Q: The target is a DUF7296 family protein from Clostridium perfringens: MFYSLPQFNSGGRYIVNDKIGHFIIIEAQTASEARRRAYEITKDYMSYCPCCGYRWDYDSLDDEGETFPNIWGEPINNRSARVYYLDGRIEKHGD

The starting binder is a nanobody, numbered sequentially: QVQLQESGGGSVQPGGSLTLSCAASGYKFSIFPMGWFRQAPGKENEGVAAIRGGDGITTYADSVKGRFTISRDNAKDTVYLRMNSLKPEDTAIYYCASMMSNGLLVEDVEYWGQGTQVTVSS

In silico complex, binder last:
């Protein structure tokens, strides 16, 4: 199953690099597993801004996954995303 | 590496008060949630209170609301749990924790402290 986590604008900018896109998409067996993996991927990039809040909200991660890499149930298309597969592959989209 | 060290546990009579402290080292705590969990003999670990680093938003278990107050001092990397109006059912080992969210879920804990005993009995 694939679960998606959005990056929020924190301090007026998004972080985009080889590990981080506007969305982090995790292949996992459960939402709880995906939430843990999303945390491990993103915790070093976490920040807080009083105007915008936290960059990552791990409680927002979907309780139901999809059988395909997705953003809120839709295809990724050209949007900024990083897909983390169970085998360790990272697939980059957009930017 | 990351260490969480609790202190302030002990024995107290019903209606008494205690304040627990948790000093953190080896990790940046100014942003991530910190909190307290407890485990009574023969019972499962349960969340007690948590506080977010950035905005200081707190979450409490229903069983302790109005009696316990969590606070943090980010300059000292220390979290406090002030426990008032203690009851025998508050008797447990209390664990400091760092967490990825403040929802009081054991599965969200990244690092655990060693635990400190709190005993409430007449």
């Amino acid at each position: 199953m694939f679960y998606s986590l959005p990056q929020f604008n924190s301090g007026g900018r998004y972080i985009v690099n080889d590990k981080i896109g506007h969305f982090i998409i995790i292949e996992a067996q459960t939402a709880s597993e995906a939430r843990r993996r999303a945390y491990e991927i993103t915790k070093d990039y976490m920040s807080y801004c009083p105007c915008c809040g936290y960059r990552w909200d791990y409680d927002s991660l979907d309780d139901e996954g999809e059988t395909f890499p997705n953003i809120w149930g839709e295809p990724i298309n050209n949007r900024s995303a990083r897909v983390y597969y169970l085998d360790g592959r990272i697939e980059k989209h957009g930017d | 590496q990351v260490q969480l060290q609790e202190s302030g546990g002990g024995s107290v009579q019903p209606g008494g008060s205690l304040t627990l402290s948790c000093a953190a080292s080896g990790y940046k705590f100014s942003i991530f949630p910190m909190g307290w969990f407890r485990q009574a003999p023969g019972k499962e670990n349960e969340g007690v209170a948590a506080i977010r680093g950035g905005d200081g938003i707190t979450t409490y278990a229903d069983s302790v609301k109005g009696r316990f107050t969590i606070s943090r001092d980010n300059a000292k990397d220390t979290v406090y749990l002030r426990m008032n109006s203690l009851k025998p059912e508050d008797t447990a080992i209390y664990y400091c924790a760092s967490m990825m969210s403040n929802g009081l879920l054991v599965e969200d804990v990244e690092y655990w402290g060693q635990g400190t005993q709190v005993t409430v009995s007449s």

A: All structures and binding effects here are computed predictions, not laboratory measurements.

Q: What would you expect from Arg52→Gly and Gly53→Tyr in the binder's CDR2, with Glu110→Asp in CDR3?

A: Expect much weaker binding, likely. No reliable pose emerges, so the cause is unclear. In the starting template, Arg52 rests against target Tyr54, while Glu110 hydrogen-bonds to target Tyr39 and pairs with Lys43.

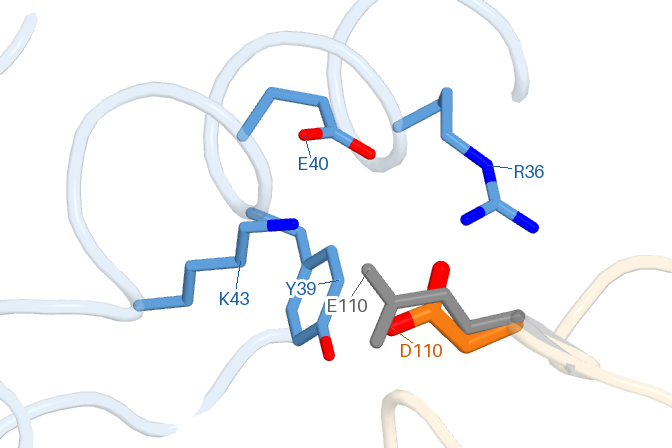
Glu110→Asp overlaid on the earlier pose near Tyr39 and Lys43, with old side chains gray, new ones orange and target residues blue. Dashes in these pictures mark polar contacts in a single prediction; the text counts only contacts that most of the models share.

Q: Would Gly54→Tyr, Met100→Ile and Glu110→Thr hurt how the binder sticks?

A: No, likely no real effect. The new tyrosine lies against target Tyr48 and Tyr54, and Ile100 reaches Tyr58, but Thr110 gives up glutamate's bonds to Tyr39 and Lys43. Gains and losses may cancel.

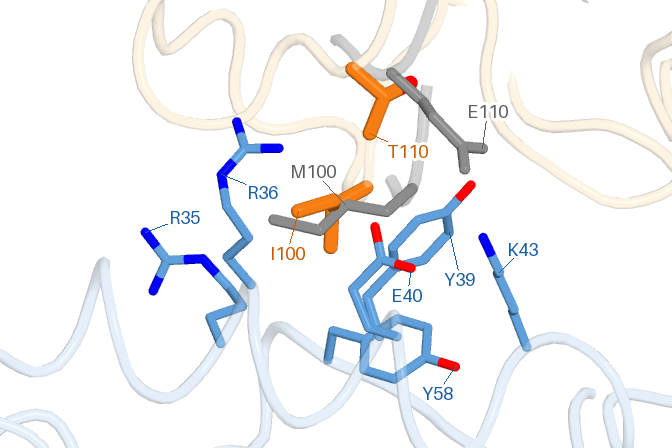
Met100→Ile and Glu110→Thr beside target Tyr39, Lys43 and Tyr58.

Q: Describe how a mutant with Gly54→Arg, Met100→Gly and Asn102→Gly binds.

A: It is predicted to bind far more weakly than the template, and cannot be placed with confidence. Glycine removes the side chain lying on target Arg35, Arg36 and Tyr39, and may loosen CDR3, though no mutation is isolated.

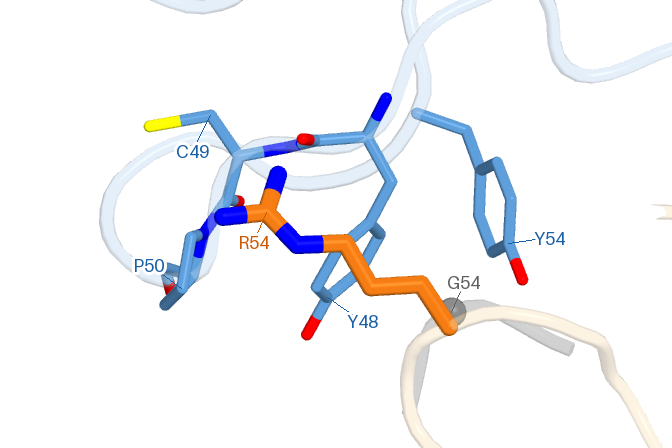
Gly54→Arg overlaid on the earlier pose near target Tyr48 and Tyr54.

Q: What would you expect from Ile31→Leu in CDR1, with Met100→Ile and Gly103→Phe?

A: Expect stronger binding, probably, making this the template. Residue 31 moves from target Tyr54 to Met46 and Ser47, and Ile100 adds Tyr58. Where glycine made no steady contact, Phe103 covers Arg35, Asp59 and Asp62; aromatic rings can sit well against arginine. Binder Arg52 and Asn102 also bond to Asp59, while Glu110 trades its Tyr39 and Lys43 bonds for a salt bridge with Arg36. The credit cannot be divided.

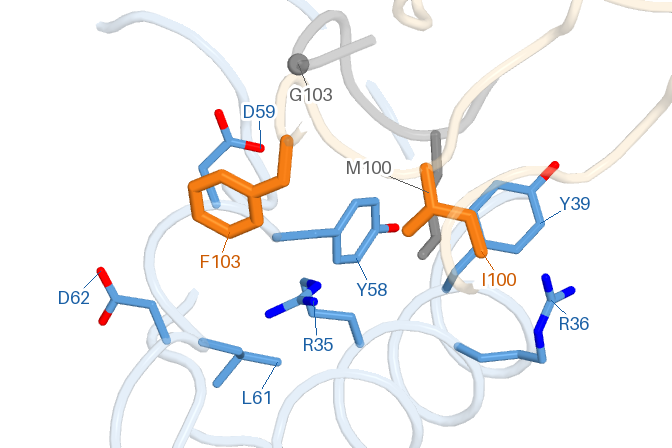
Met100→Ile and Gly103→Phe among target Arg35, Tyr58, Asp59 and Asp62.

Q: Would Glu110→Thr alone hurt?

A: No, it should help, according to the prediction, and it carries forward. Glutamate pairs with target Arg36 but also sits near the like-charged Glu40. Neutral threonine keeps the packing on Tyr39, and binder Asp108 settles against Arg35. Relieving the repulsion may outweigh losing the salt bridge.

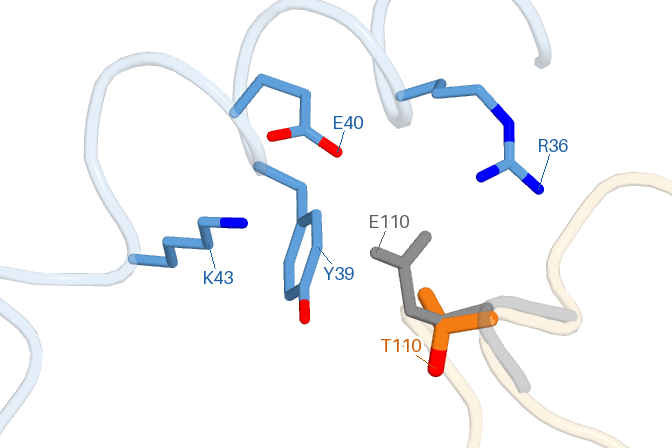
Glu110→Thr near target Arg36, Tyr39 and Glu40.

Q: How does Gly54→Tyr alone compare with the template?

A: Its predicted binding is about the same, so the template stays. The backbone hydrogen bond to target Tyr54 persists and the ring adds packing on Tyr48 and Tyr54, yet the extra contact brings no clear benefit.

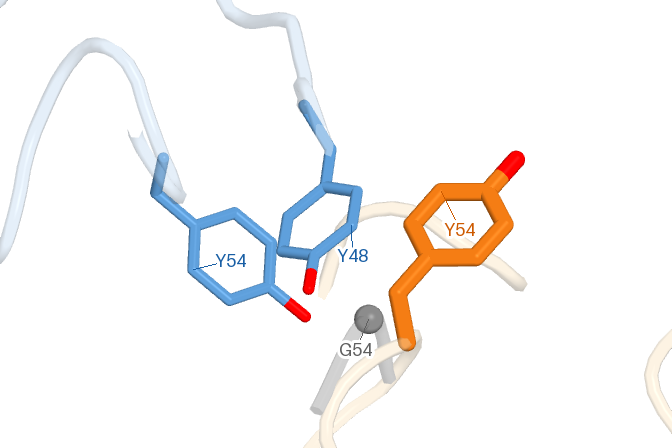
Gly54→Tyr beside target Tyr48 and Tyr54.

Q: What would you expect from Phe103→Gln, Asp108→Asn and Thr110→Val?

A: Expect much weaker binding, likely. Gln103 hydrogen-bonds to target Asp59 but loses the ring's broad coverage, and uncharged Asn108 cannot form a salt bridge with Arg35. Binder Arg52 loses its bridges to Asp57 and Asp59 too. Val110 still meets Tyr39, so the other mutations look more suspect.

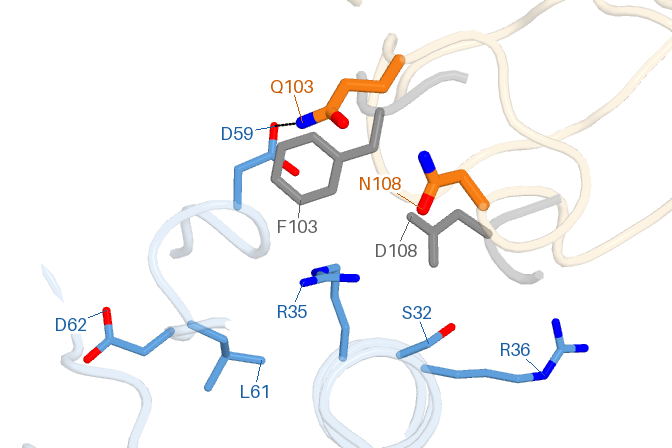
Phe103→Gln and Asp108→Asn near target Arg35, Asp59 and Asp62.

Q: Would Ser101→Thr hurt?

A: Yes, it's predicted to hurt. Serine only grazes target Arg35 and Asp59. Threonine presses on Tyr58, while binder Arg52 loses Tyr54 and Asp57, and Asn102 loses its backbone bond to Asp59. The added methyl may push its neighbours out of position.

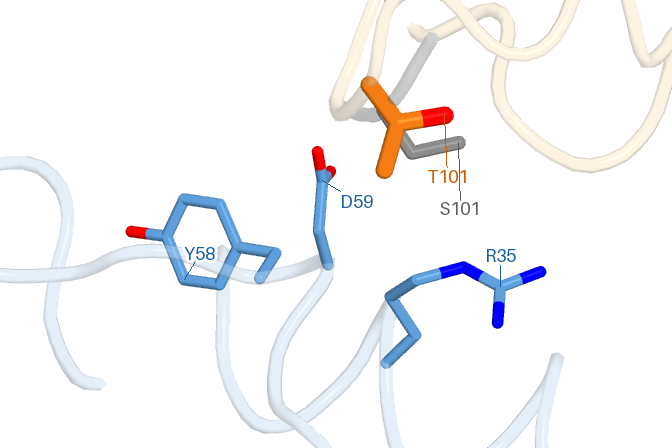
Ser101→Thr near target Arg35, Tyr58 and Asp59.

Q: Describe how a mutant with Arg52→Tyr, Gly53→Met and Ile100→Val binds.

A: In the model it binds far more weakly than the template. Tyr52 replaces salt bridges to target Asp57 and Asp59 with a hydrogen bond and packing, and the shorter Val100 loses Arg36 and Tyr58. Met53's new packing on target Tyr54 apparently cannot compensate.

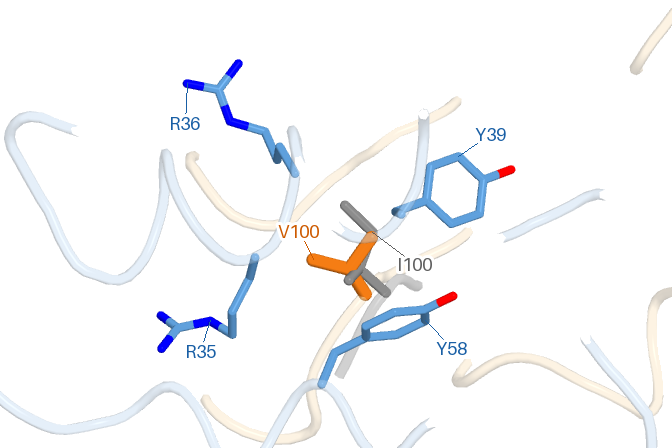
Ile100→Val among target Arg35, Arg36, Tyr39 and Tyr58.

Q: What would you expect from Leu31→Phe, Ser101→Thr and Phe103→Leu?

A: Expect weaker binding, likely. Phe31 adds target Tyr48, but Leu103 keeps only Asp59, and binder Arg52's salt bridges disappear. Thr101 is unfavorable by itself, so the others' share is uncertain.

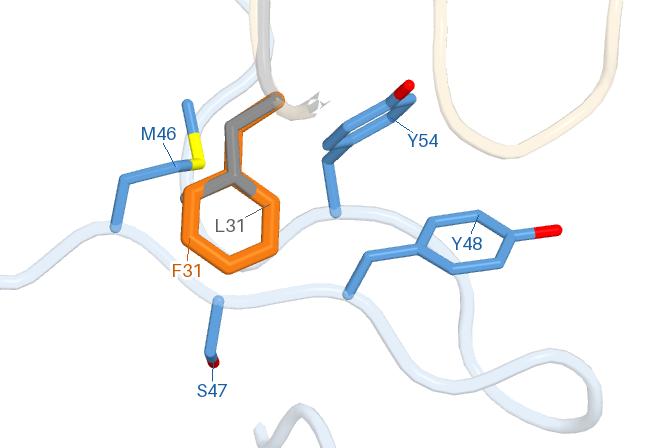
Leu31→Phe beside target Met46, Ser47 and Tyr48.

Q: Would Gly54→Leu, Asn102→Leu and Val109→Asp hurt?

A: Yes, they're predicted to hurt badly, leaving no dependable pose. In the template these positions use their backbones to bond to target Tyr54, Asp59 and Arg36, respectively. New side chains might disturb that geometry, but the contacts cannot settle it.

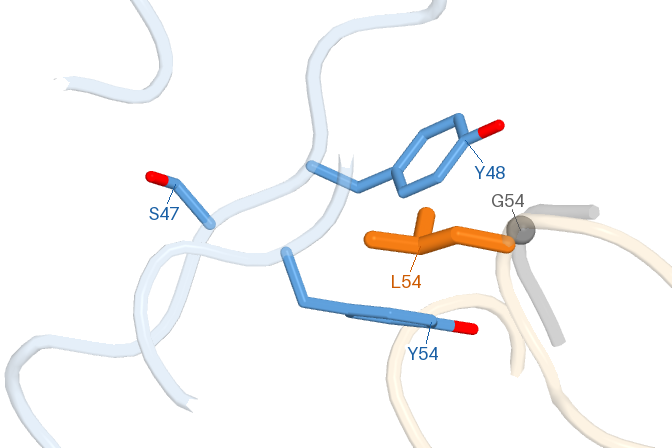
Gly54→Leu overlaid on the earlier pose near target Tyr48 and Tyr54.

Q: How does a mutant with Phe32→Leu, Gly54→Arg and Ile100→Val compare?

A: Its computed binding is far weaker than the template's, and its placement is uncertain. Phe32 normally lies across target Tyr39, Lys43 and Met46. Shrinking both it and Ile100 may thin the packing around Tyr39, though Arg54 could also contribute.

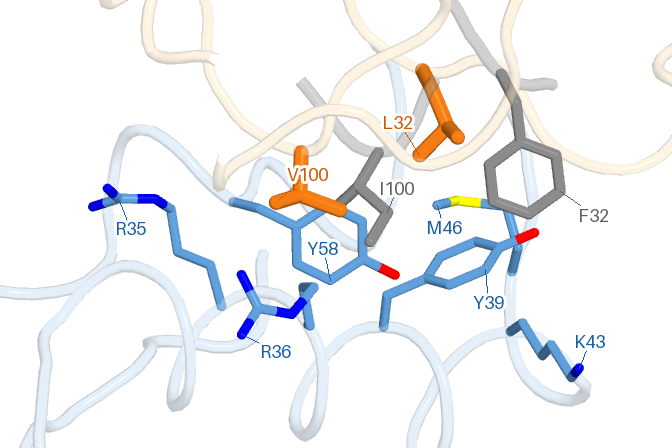
Phe32→Leu and Ile100→Val near target Tyr39, Lys43, Met46 and Tyr58.

Q: What would you expect from Gly53→Phe, Gly54→Tyr and Asp55→Asn?

A: Expect stronger binding, probably, and this becomes the template. The binder's Tyr54 packs against target Tyr48 and Tyr54. Phe53 gives up a backbone bond and only brushes target Tyr54, while residue 55 stays peripheral. In CDR1, Tyr27 gains a hydrogen bond to target Asp44, and Phe32 reaches Tyr58. Since Gly54→Tyr alone changes little, the gain seems to need at least one partner mutation, perhaps through reseating the binder.

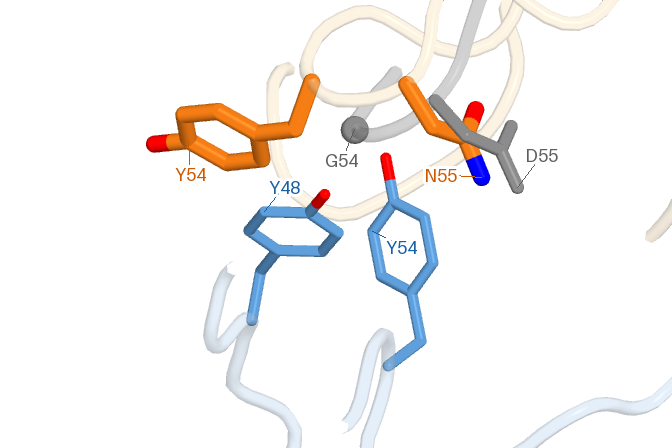
Gly54→Tyr and Asp55→Asn beside target Tyr48 and Tyr54.

Q: Would Leu31→Tyr, Ser101→Arg and Asn102→Lys hurt?

A: Yes, they're predicted to hurt greatly. Tyr31 adds target Tyr48, and Arg101 pairs with Asp59 but approaches the positive Arg35. Lys102 loses the backbone bond to Asp59, and binder Phe103 leaves Arg35 and Asp62. Crowding and repulsion are plausible causes.

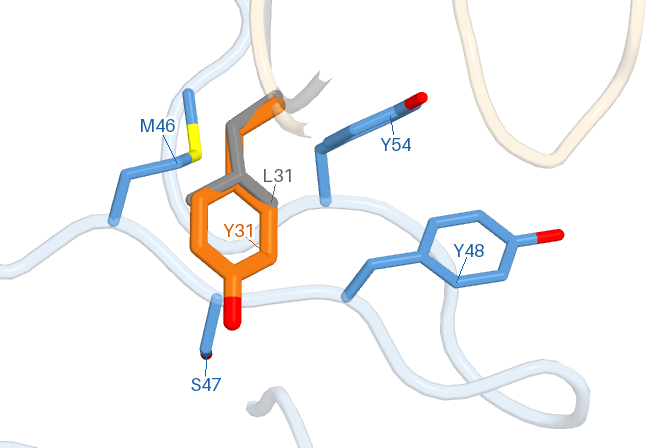
Leu31→Tyr beside target Met46, Ser47 and Tyr48.

Q: Describe how a mutant with Ser30→Met, Ser101→Leu and Asp108→Glu binds.

A: It is predicted to bind far more weakly than the template. Met30 finds no steady partner. Leu101 packs against target Arg35, Tyr58 and Asp59, but binder Asn102 loses its Asp59 bond and Phe103 leaves Arg35. Glu108 keeps the charge yet loses the Arg35 salt bridge, suggesting that length matters.

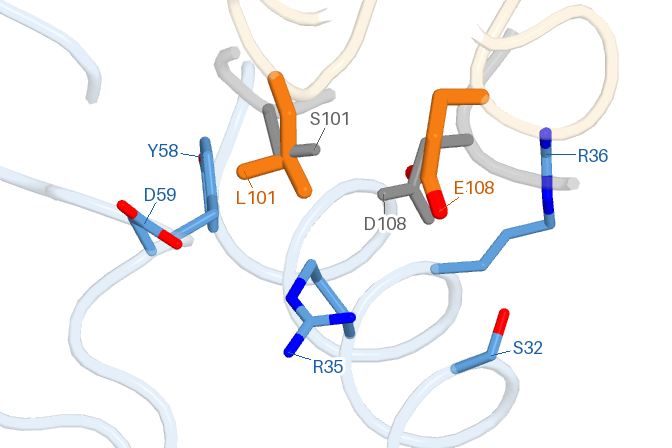
Ser101→Leu and Asp108→Glu near target Arg35, Tyr58 and Asp59.

Q: What would you expect from Val109→Phe?

A: Expect much weaker binding, likely, with no trustworthy pose. Valine's backbone hydrogen-bonds to target Arg36. A bulky ring may distort this part of CDR3, though the contacts don't show how.

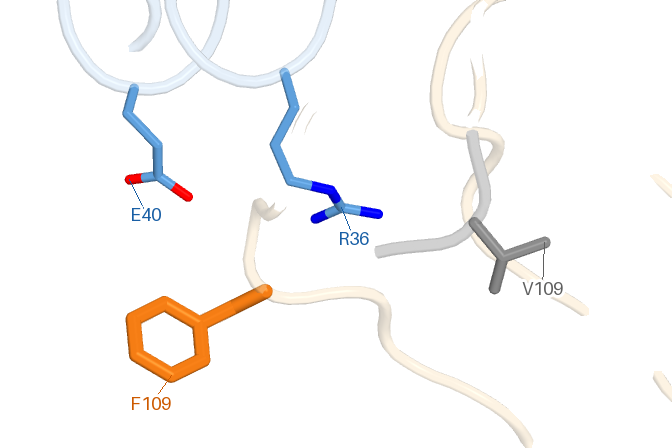
Val109→Phe overlaid on the earlier pose near target Arg36 and Glu40.

Q: Which design is best overall?

A: The last template, carrying Ile31→Leu, Gly53→Phe, Gly54→Tyr, Asp55→Asn, Met100→Ile, Gly103→Phe and Glu110→Thr. It is predicted to bind far better than the start, with moderate confidence in the interface.

Its sequence is: QVQLQESGGGSVQPGGSLTLSCAASGYKFSLFPMGWFRQAPGKENEGVAAIRFYNGITTYADSVKGRFTISRDNAKDTVYLRMNSLKPEDTAIYYCASMISNFLLVEDVTYWGQGTQVTVSS

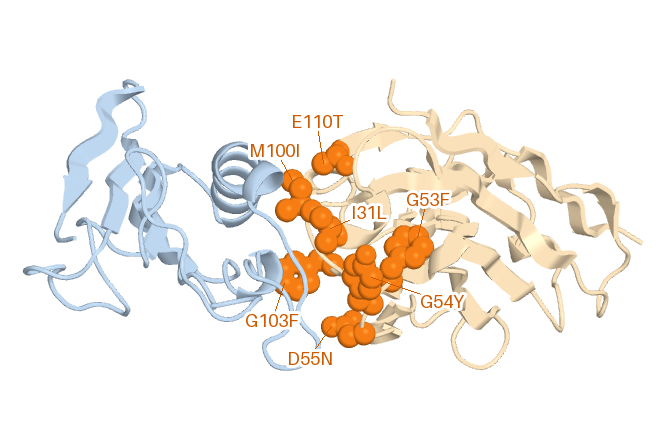
The final complex, with the target pale blue, the binder pale orange and mutated side chains as orange spheres.

Q: What does this target want from a binder?

A: The predictions favor hydrophobic packing on the target's helical surface around Arg35, Tyr39 and Tyr58, supplied by binder Phe32, Ile100 and Phe103. Binder Leu31 and Tyr54 cover the loop around target Met46 to Tyr54. Charges need precise placement: binder Arg52 facing Asp57 and Asp59, and the short Asp108 facing Arg35. Most of these preferences come from combined mutations and remain tentative.

Single mutations give firmer guidance. The predictions favor neutral threonine over glutamate at binder position 110, near target Glu40, a small serine at 101, and valine over a bulky ring at 109. They suggest avoiding changes that add local contact while disrupting Arg52's salt bridges or the backbone bonds from binder Asn102 and Val109.